# Designing a Minibinder Against a PaaI Family Thioesterase

The target is a PaaI family thioesterase from Clostridiaceae, and the binder is a 76-residue minibinder.

Target sequence: MKYEELKHIVENGILGDFSANCVQVMKPKFIEYIEDESLTCAYPILQEYLNPRNTMQGGFMAAAFDNTLGVLVHLATGKVEFTSLDLSVQYHRPIFEKDELTVIAKVQHKGRRIVHVLGEGYNKENKLIATASSKIMILEKEKFLKNK

Starting binder sequence: DEMENKARLGQFFVESIVRRILKDYEDNPEVVKKVKSYADRFSSEMERYAKEKDSRKMRRALRKFLEQLLDALENA

Folding the sequences together gives this model.
Amino acid sequence: MKYEELKHIVENGILGDFSANCVQVMKPKFIEYIEDESLTCAYPILQEYLNPRNTMQGGFMAAAFDNTLGVLVHLATGKVEFTSLDLSVQYHRPIFEKDELTVIAKVQHKGRRIVHVLGEGYNKENKLIATASSKIMILEKEKFLKNK
Amino acid sequence: DEMENKARLGQFFVESIVRRILKDYEDNPEVVKKVKSYADRFSSEMERYAKEKDSRKMRRALRKFLEQLLDALENA
Repeated sequence: MKYEELKHIVENGILGDFSANCVQVMKPKFIEYIEDESLTCAYPILQEYLNPRNTMQGGFMAAAFDNTLGVLVHLATGKVEFTSLDLSVQYHRPIFEKDELTVIAKVQHKGRRIVHVLGEGYNKENKLIATASSKIMILEKEKFLKNK
Repeated sequence: DEMENKARLGQFFVESIVRRILKDYEDNPEVVKKVKSYADRFSSEMERYAKEKDSRKMRRALRKFLEQLLDALENA
């Protein structure tokens, strides 16, 4: 990382994006980051996520994946200006209150503008709950920061 | 604790930045020494402020650290 790249990170207020409200409300535990490879996060199954059958609603599982994949892209690229082009989630098993969703996010391919990321979610018994994939596009600094 | 988790994420990010800097400046012992020293200090401060549940000090510590890194690289 050279001076100009670090200067860009400092000028873009990196901590603001790390503390995004949508990430914080899910109360993730950041377990492990392997450089340019993977991020592991654990999510408590909050009562707010539960459907009438007391299982985590698929939309909240998708949010957990999207948040973990985004933080992974942030860590792996050092970029804060990016957007998801898609998010695909496959649901395999229900997960219940008092359990924990462990999301393992991996970089499949890191291009200059496009990062392809994959996710797998497990319960406390290490059973596969859901899988996900996403393409995330890194945005140009000038277009994002034009009002600076 | 929520603050301890924020500190852990901040440490992941700092370690990534530091590793990338050390790779590009491996032939400059003065930069390497400064960067490692700043990273160690930041990790200690972040852990302390997370236990105090002081998110304002945690943000300030990260910004100070990043500016210290900038100064070290600019003068290299």

Every structure described here is a computed model, and whether a swap helped, hurt or left binding unchanged was likewise a computed judgment, not a laboratory measurement.

## Step 1: Leu9→Met, Arg19→Pro, Met58→Val

The first step made three swaps in the starting design, our first parent sequence: Leu9→Met and Arg19→Pro in helix 1, and Met58→Val in helix 3. Together they caused a large decrease in predicted affinity, so the parent was kept. Met9 still touched the target's Phe18, Phe30, Val71 and Leu75, as Leu9 had, and residue 58 had no steady target contact either way. Arg19, however, had formed a salt bridge with the target's Glu35, and Pro19 hardly reached it. Proline also fits poorly inside a helix, which may have contributed, though the three swaps were not separated.

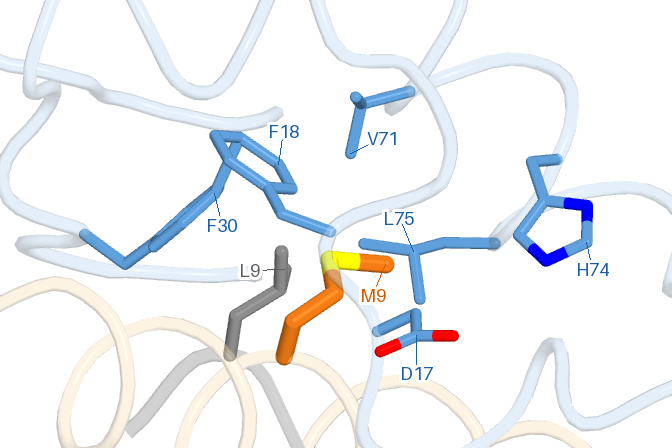
Close-up of Leu9→Met on the binder, with the old side chain in gray, the new one in orange, and the target's Phe18, Phe30, Val71 and Leu75 among the residues in blue. Here and below, any dashes link polar atoms that lie close in one sampled model; the description keeps to bonds found in a majority of the models.

## Step 2: Leu9→Val, Leu70→Arg, Glu74→Arg

Next came Leu9→Val in helix 1, with Leu70→Arg and Glu74→Arg in helix 3. This trio was predicted to weaken binding severely, and the parent sequence stayed. In the parent, Leu70 sat against the target's Tyr3, Leu6, Lys7 and Val10, while Glu74 lay against Tyr3. The variant's model gave no dependable interface, so its new contacts cannot be read. One plausible problem is that Arg70 put a positive charge where a greasy side chain had been, close to the target's own Lys7.

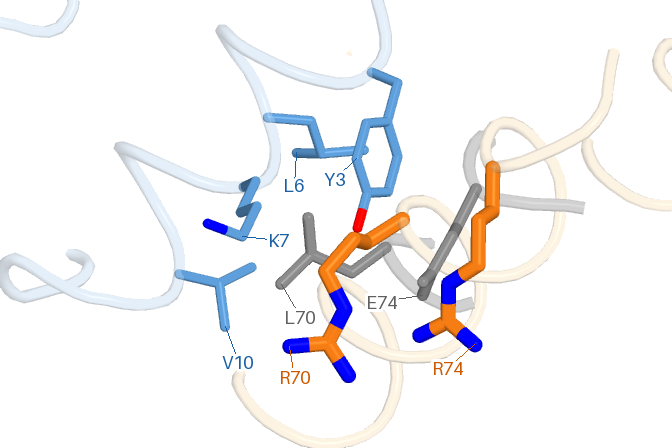
Close-up of Leu70→Arg and Glu74→Arg on the binder, with the target's Tyr3, Leu6, Lys7 and Val10.

## Step 3: Arg20→Lys, Ile21→Met, Leu73→Phe

Here the swaps were Arg20→Lys and Ile21→Met in helix 1 and Leu73→Phe in helix 3. The result was expected to be a weaker binder, and the parent was retained. Arg20 had made salt bridges with the target's Glu35 and Asp36, and its side chain had hydrogen-bonded to the backbone of Leu75, Ala76 and Thr77. Lys20 kept only the Asp36 salt bridge and the Ala76 bond. Met21 gained contact with the target's Met1 and Leu6, but Phe73 lost Leu6 and nearly all of Tyr3. The larger aromatic ring may have fitted badly there, but the step cannot say which swap mattered most.

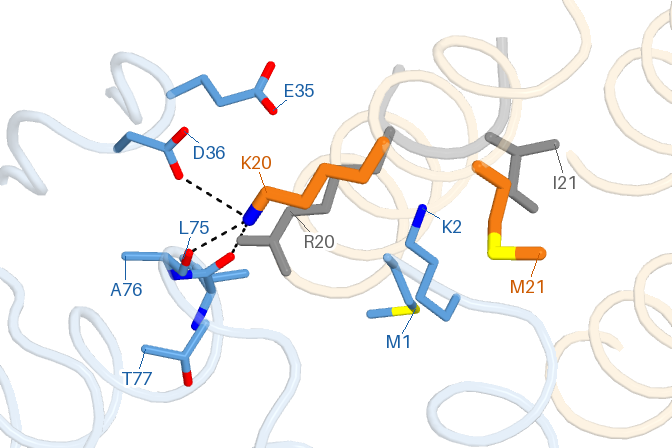
Close-up of Arg20→Lys and Ile21→Met on the binder, with the target's Met1, Glu35, Asp36, Leu75, Ala76 and Thr77 among the residues drawn.

## Step 4: Leu9→Met, Tyr25→Ser, Leu70→Tyr

This step combined Leu9→Met and Tyr25→Ser in helix 1 with Leu70→Tyr in helix 3. It was predicted to destabilize the complex strongly, leaving the parent sequence in place. Tyr25 had rested against the target's Lys2, and Leu70 had filled a patch formed by Tyr3, Leu6, Lys7 and Val10. No trustworthy binding arrangement emerged for the variant. Serine is much smaller than tyrosine, and tyrosine is bulkier and more polar than leucine, so both exchanges may have disturbed the fit, but their shares are unknown.

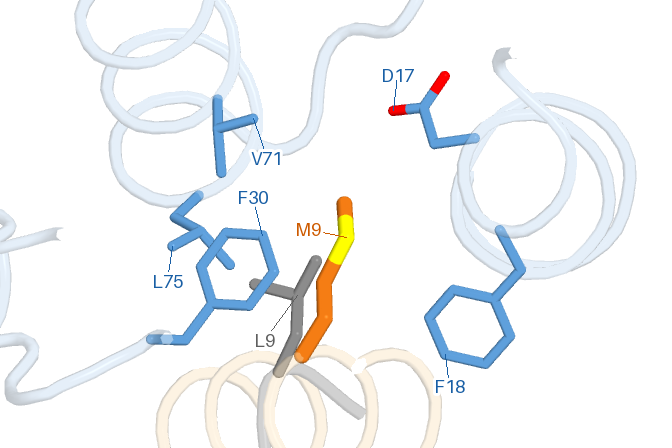
Close-up of Leu9→Met on the binder, with the target's Asp17, Phe18, Phe30, Val71 and Leu75.

## Step 5: Ile21→Asp, Leu73→Met, Glu74→Gln

Ile21→Asp in helix 1 was joined by Leu73→Met and Glu74→Gln in helix 3. Predicted affinity fell by a large margin, and the parent carried on. Asp21 did gain a hydrogen bond to the backbone of the target's Met1. Nearby, though, Arg20 lost its backbone-to-backbone hydrogen bond with Met1, and Met73 gave up the contacts Leu73 had made with Tyr3 and Leu6. Gln74 had only a faint touch on Tyr3. A charged group replacing a greasy one at position 21 is a possible cause, not an isolated one.

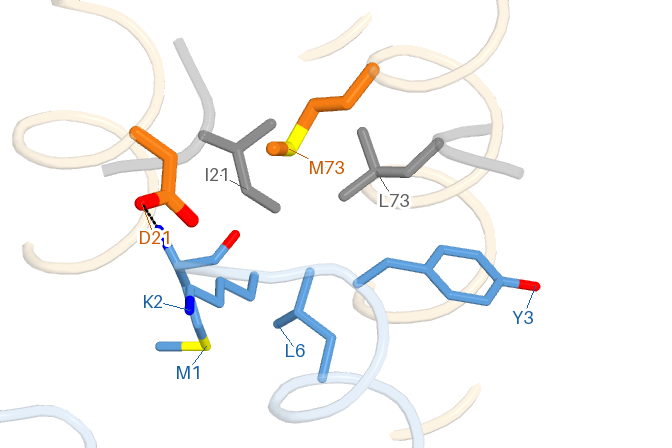
Close-up of Leu73→Met and Ile21→Asp on the binder, with the target's Met1, Lys2, Tyr3 and Leu6.

## Step 6: Lys6→Tyr, Ser16→Asp, Met58→Leu

The swaps were Lys6→Tyr and Ser16→Asp in helix 1, plus Met58→Leu in helix 3. The combination was expected to be a much weaker binder, so the parent sequence did not change. Lys6 had only brushed the target's Gln24, and Met58 had no steady contact. Ser16 was busier: its side chain hydrogen-bonded to Glu35 and to the backbone of Leu75. The variant had no reliable modelled interface. Asp16 would bring a negative charge towards the negative Glu35, a likely source of repulsion, although three swaps were made at once.

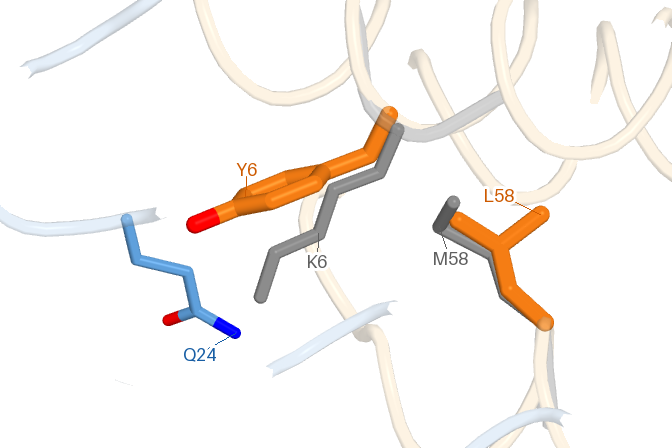
Close-up of Lys6→Tyr and Met58→Leu on the binder, with the variant laid onto the earlier design's pose and the target's Gln24 drawn.

## Step 7: Leu9→Tyr, Arg19→Ile, Leu70→Pro

Leu9→Tyr and Arg19→Ile in helix 1 were tried with Leu70→Pro in helix 3. This set was predicted to weaken binding, and the parent was kept. Tyr9 actually gained contacts, including hydrogen bonds to the target's His74 and to the backbone of Phe18. Ile19 still leaned on Glu35 but, being uncharged, could not keep Arg19's salt bridge. Pro70 held on to Tyr3 and Leu6 while losing Lys7 and Val10. Those losses may have outweighed Tyr9's gains; the step also shows that a longer list of contacts need not mean stronger predicted binding.

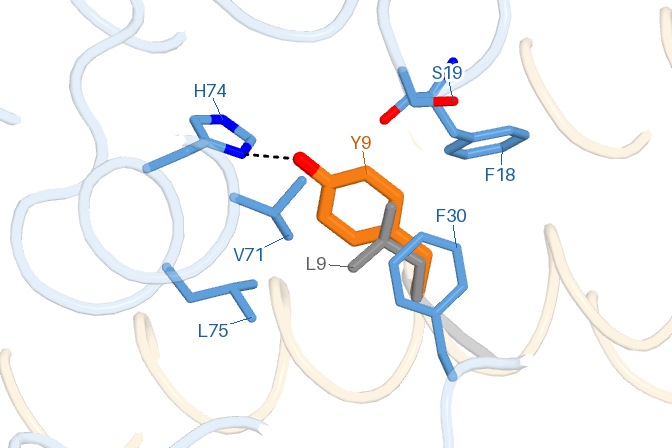
Close-up of Leu9→Tyr on the binder, with the target's Phe18, Ser19, Phe30, Val71, His74 and Leu75.

## Step 8: Phe13→Ile, Ser16→Leu, Ile17→Val

Three neighbours in helix 1 changed together: Phe13→Ile, Ser16→Leu and Ile17→Val. The trio was predicted to destabilize the complex markedly, and the parent sequence remained. Phe13 had touched the target's Ile9, Ile14, Phe18, His74, Leu75 and Gly78. Ser16 had bonded to Glu35 and the Leu75 backbone, and Ile17 had met Met1. The variant's interface could not be modelled with confidence. Leucine cannot make serine's hydrogen bonds, which is one plausible cost among the three.

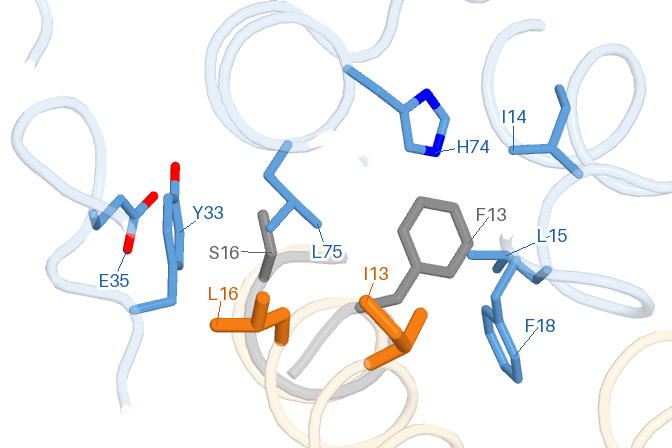
Close-up of Phe13→Ile and Ser16→Leu on the binder, with the target's Phe18, Tyr33, Glu35, His74 and Leu75 among the residues drawn.

## Step 9: Ser16→Asp

This time Ser16→Asp in helix 1 stood alone. Even so, predicted affinity dropped greatly, and the parent was retained. Ser16 had used its side chain to hydrogen-bond with the target's Glu35 and the backbone of Leu75. With Asp16, the modelling offered no dependable interface to compare. The likeliest explanation is charge: aspartate and the target's Glu35 are both negative. Because nothing else changed, the predicted loss belongs to this swap.

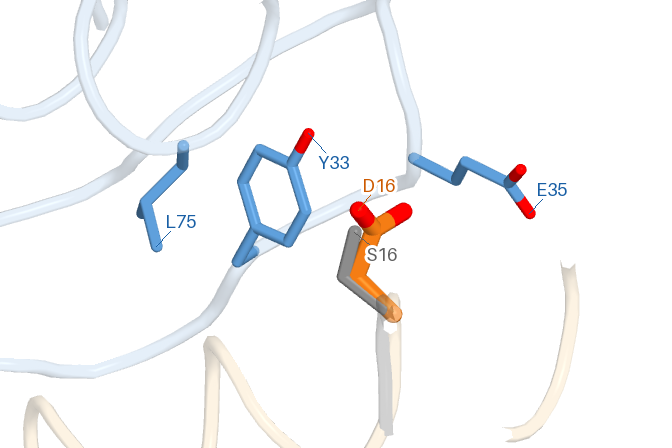
Close-up of Ser16→Asp on the binder, with the target's Tyr33, Glu35 and Leu75.

## Step 10: Glu74→Gln

Glu74→Gln, near the end of helix 3, was another single swap. Predicted affinity was essentially unchanged, and the parent sequence was not replaced. Glu74 had rested against the target's Tyr3, and Gln74 did the same. The two side chains are nearly equal in size, and the negative charge seems to matter little here.

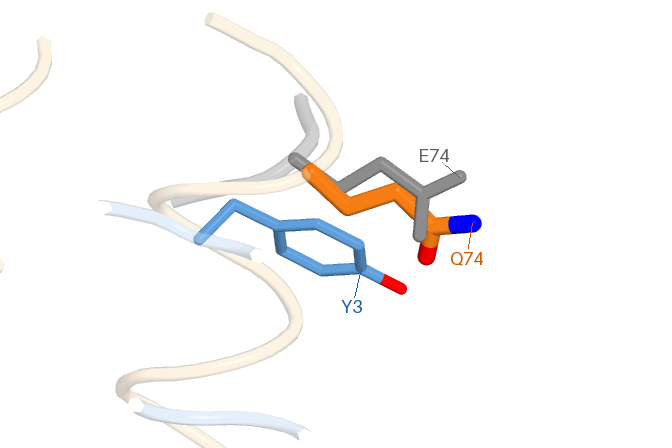
Close-up of Glu74→Gln on the binder, with the target's Tyr3.

## Step 11: Leu9→Val, Asp24→Leu, Glu74→Gln

Leu9→Val and Asp24→Leu in helix 1 were combined with Glu74→Gln in helix 3. The outcome was a large predicted weakening of binding, so the parent stayed. Leu9 had contacted the target's Phe18, Phe30, Val71 and Leu75, while Asp24's side chain had hydrogen-bonded to the backbone of Met1 and lain beside Lys2. The variant's contacts could not be resolved reliably. Since Glu74→Gln had been neutral alone, suspicion falls on the other two: valine is smaller than leucine, and Leu24 cannot replace aspartate's hydrogen bond.

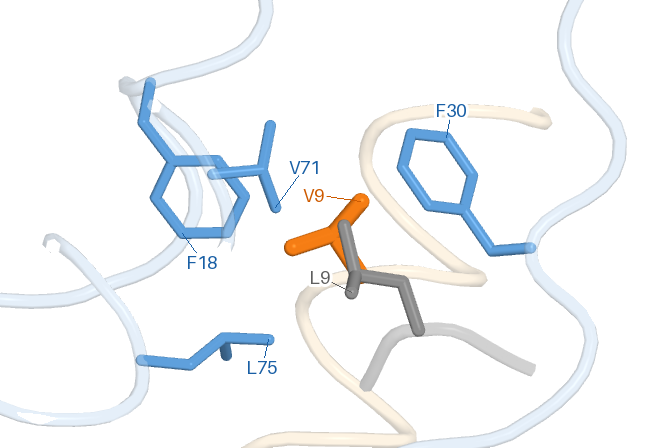
Close-up of Leu9→Val on the binder, with the target's Phe18, Phe30, Val71 and Leu75.

## Step 12: Ser16→Thr

Ser16→Thr returned to the middle of helix 1 with a gentler change. It was still expected to be a weaker binder, and the parent was kept. Thr16 retained a hydroxyl group, yet the hydrogen bonds to the target's Glu35 and the Leu75 backbone disappeared, leaving only light touches on Tyr33, Glu35 and Leu75. Threonine's additional bulk probably fitted poorly in this close spot.

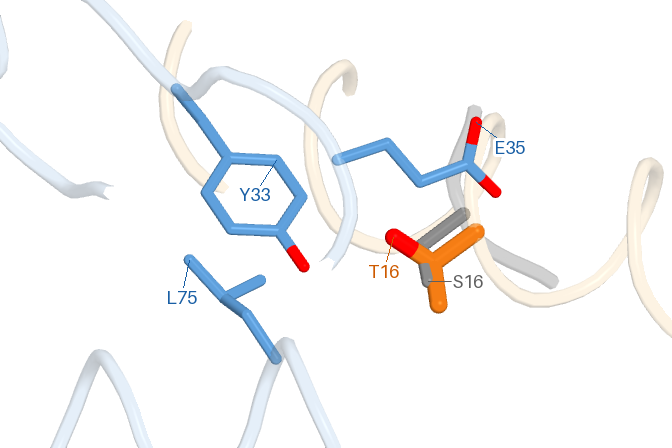
Close-up of Ser16→Thr on the binder, with the target's Tyr33, Glu35 and Leu75.

## Step 13: Leu9→Met

Leu9→Met was now tested without companions. It was predicted to weaken binding, and the parent sequence went forward unchanged. Met9 kept the target's Phe18 and Phe30 and added Ser19, but lost Val71 and Leu75. Elsewhere, Arg8 lost a hydrogen bond to the Ile31 backbone and Arg20 its salt bridge with Glu35. Both side chains are greasy and similar in size, so simple chemistry does not fully explain the drop; a subtle difference in fit is possible.

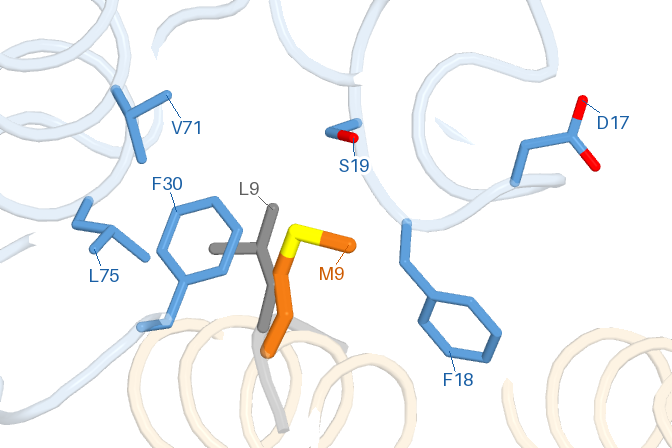
Close-up of Leu9→Met on the binder, with the target's Phe18, Ser19, Phe30, Val71 and Leu75 among the residues drawn.

## Step 14: Glu15→Arg

Glu15→Arg reversed a charge in helix 1. Predicted affinity increased, and this variant became the new parent sequence. Glu15 had made no steady contact, whereas Arg15 formed a salt bridge with the target's Glu35 and hydrogen-bonded to the backbone of Tyr33. Opposite charges offer a natural explanation. The gain came even though Leu9 lost Val71 and Leu75 and Ser16 lost its bond to Glu35, so those particular contacts were not indispensable.

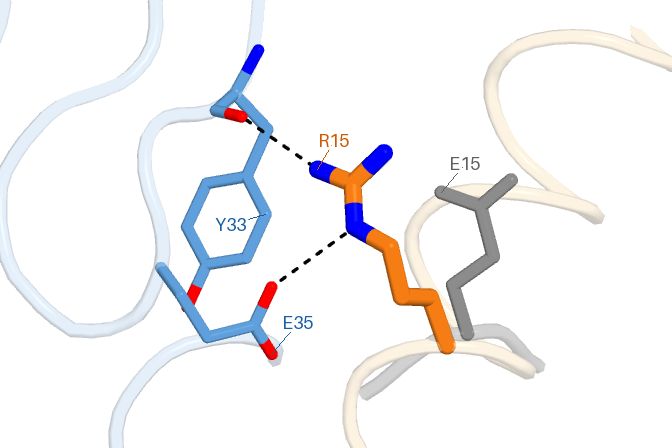
Close-up of Glu15→Arg on the binder, with the target's Tyr33 and Glu35.

## Step 15: Tyr25→Phe

In the Arg15 parent, Tyr25→Phe altered the far end of helix 1. The swap was predicted to destabilize the complex, and the parent was retained. Tyr25 had rested against the target's Lys2; Phe25 left it and only grazed Met1. Ile21 and Asp24 also lost contact with Met1. The only chemical difference is tyrosine's hydroxyl, so the loss of that polar group may be what counts, although the parent's model showed no hydrogen bond from it.

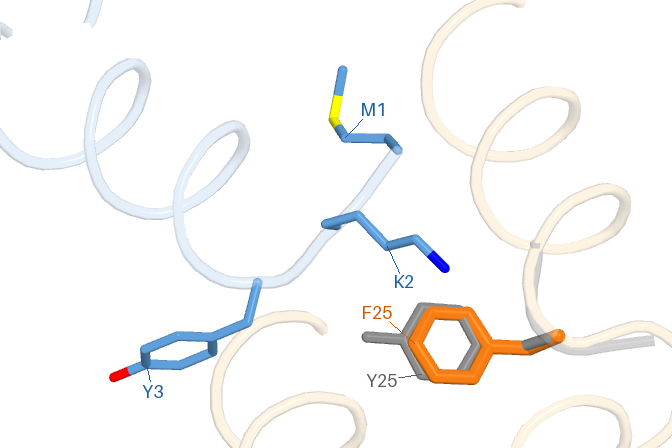
Close-up of Tyr25→Phe on the binder, with the target's Met1, Lys2 and Tyr3.

## Step 16: Arg15→Val

Arg15→Val revisited the position changed two steps earlier. The variant was expected to be a weaker binder, so Arg15 stayed. Val15 had no steady target contact: the salt bridge with Glu35 and the hydrogen bond to the Tyr33 backbone were both gone. A short, uncharged side chain cannot supply either, which probably explains the loss. Lys6 also lost a salt bridge with the target's Asp17.

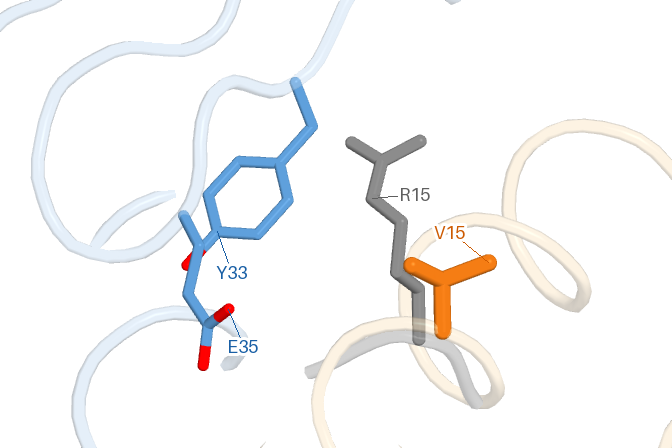
Close-up of Arg15→Val on the binder, with the target's Tyr33 and Glu35.

## Step 17: Arg20→His

Arg20→His changed another positive side chain in helix 1. It was predicted to strengthen binding, and His20 joined Arg15 in the new parent sequence. Arg20 had held a salt bridge with the target's Asp36 and hydrogen bonds to the backbone of Leu75 and Ala76. His20 gave up the salt bridge and the Leu75 bond, kept the Ala76 bond, and settled against Ala76, Thr77 and Gly78. Its backbone bond to Met1 survived. The flat aromatic ring may suit this surface, and losing arginine's full charge also removed a like-charge approach to the target's Lys110.

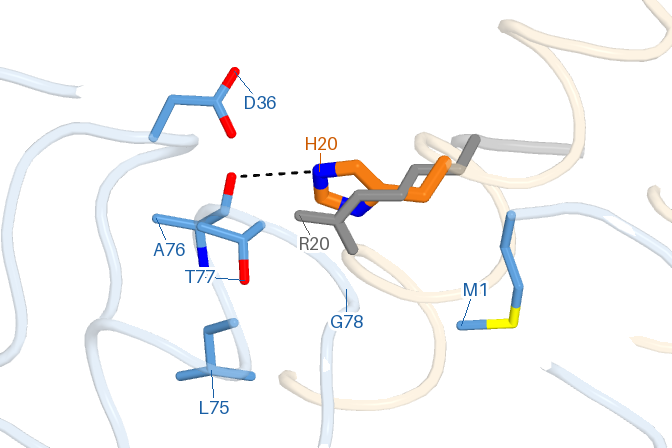
Close-up of Arg20→His on the binder, with the target's Met1, Asp36, Leu75, Ala76, Thr77 and Gly78.

## Step 18: Phe13→Gln, Ser44→Arg, Leu69→Ser

This step joined Phe13→Gln in helix 1, Ser44→Arg in helix 2 and Leu69→Ser in helix 3. Predicted affinity increased, and all three swaps entered the parent sequence. Phe13 had touched the target's Leu15, Phe18, His74 and Leu75. Gln13 kept Phe18 and Leu75 and added a side-chain hydrogen bond to the Phe18 backbone. Residue 44 had no steady contact before or after, and residue 69 only skimmed Leu6 in both forms. Gln13's polar group offers a plausible benefit, but no single swap can claim the gain.

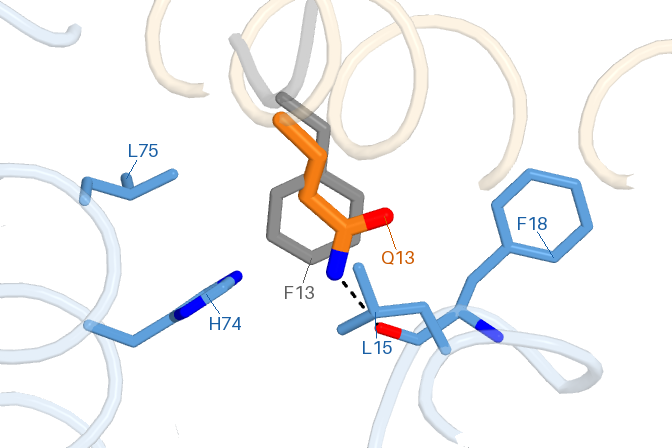
Close-up of Phe13→Gln on the binder, with the target's Leu15, Phe18, His74 and Leu75.

## Step 19: Arg15→Glu

Arg15→Glu restored the starting residue at position 15 within the improved parent. Predicted affinity stayed about level, and the parent, with Arg15, was kept. Glu15 lost the salt bridge with the target's Glu35 and the hydrogen bond to the Tyr33 backbone. Meanwhile, the binder's Arg19 formed its own salt bridge with Glu35. That substitution of one positive partner for another may explain the balance, and it suggests that Arg15's value depends on its surroundings.

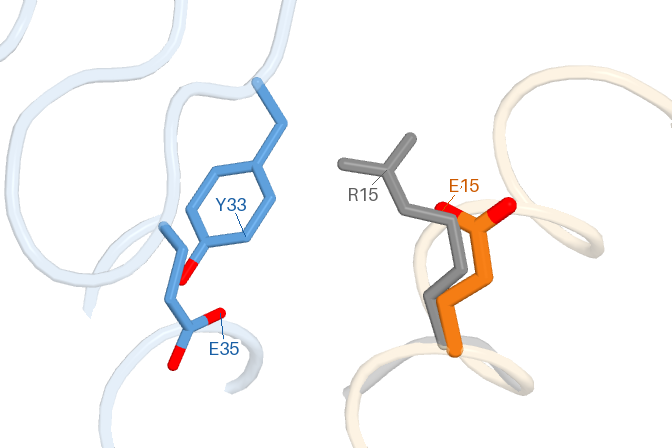
Close-up of Arg15→Glu on the binder, with the target's Tyr33 and Glu35.

## The final design

The overall best was the parent from step 18, carrying Gln13, Arg15, His20, Arg44 and Ser69. It is predicted to bind far more strongly than the starting design.

Final binder sequence: DEMENKARLGQFQVRSIVRHILKDYEDNPEVVKKVKSYADRFSREMERYAKEKDSRKMRRALRKFLEQSLDALENA

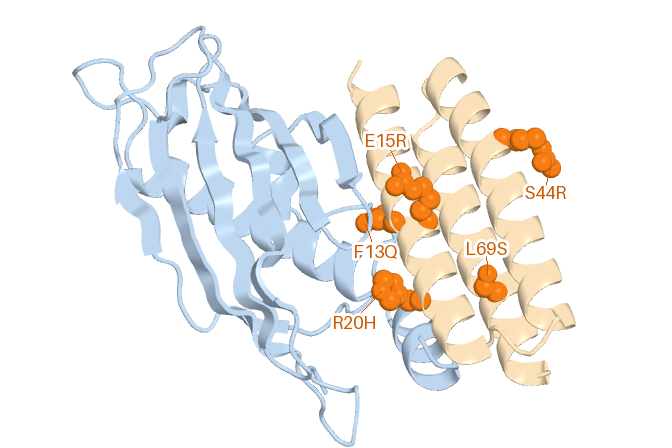
The whole final complex, with the target in pale blue, the binder in pale orange, and the side chains that differ from the start shown as orange spheres.

## What this target wants from a binder

The predictions favor a binder whose helix 1 carries most of the interface, mixing greasy contacts with well-placed polar ones. At position 9, leucine is the safest choice against the target's Phe18 and Phe30: methionine was worse alone, while valine and tyrosine failed only in groups. Phe12, never varied, covers Phe30, Tyr33, Leu39 and Leu75. Asn5 and Arg8, also untested, hydrogen-bond to the backbone of the strand around Phe30.

Position 16 favors a small side chain with a hydroxyl, and serine beat both threonine and aspartate in single swaps. A negative charge here is best avoided. Position 15 favors arginine over valine, but glutamate did about as well once the surroundings had changed. Histidine suits position 20, beside Ala76, Thr77 and Gly78. Glutamine at 13 looks promising, though it was tested only alongside two other swaps. Tyrosine is preferred to phenylalanine at 25.

From helix 3, Leu70 and Leu73 offer greasy contacts to the target's Tyr3 and Leu6. Every replacement tried there accompanied a predicted loss, but always in company, so the case for leucine is suggestive. Position 74 tolerates glutamate or glutamine. Above all, the predictions favor fit and matching charge over the sheer number of contacts.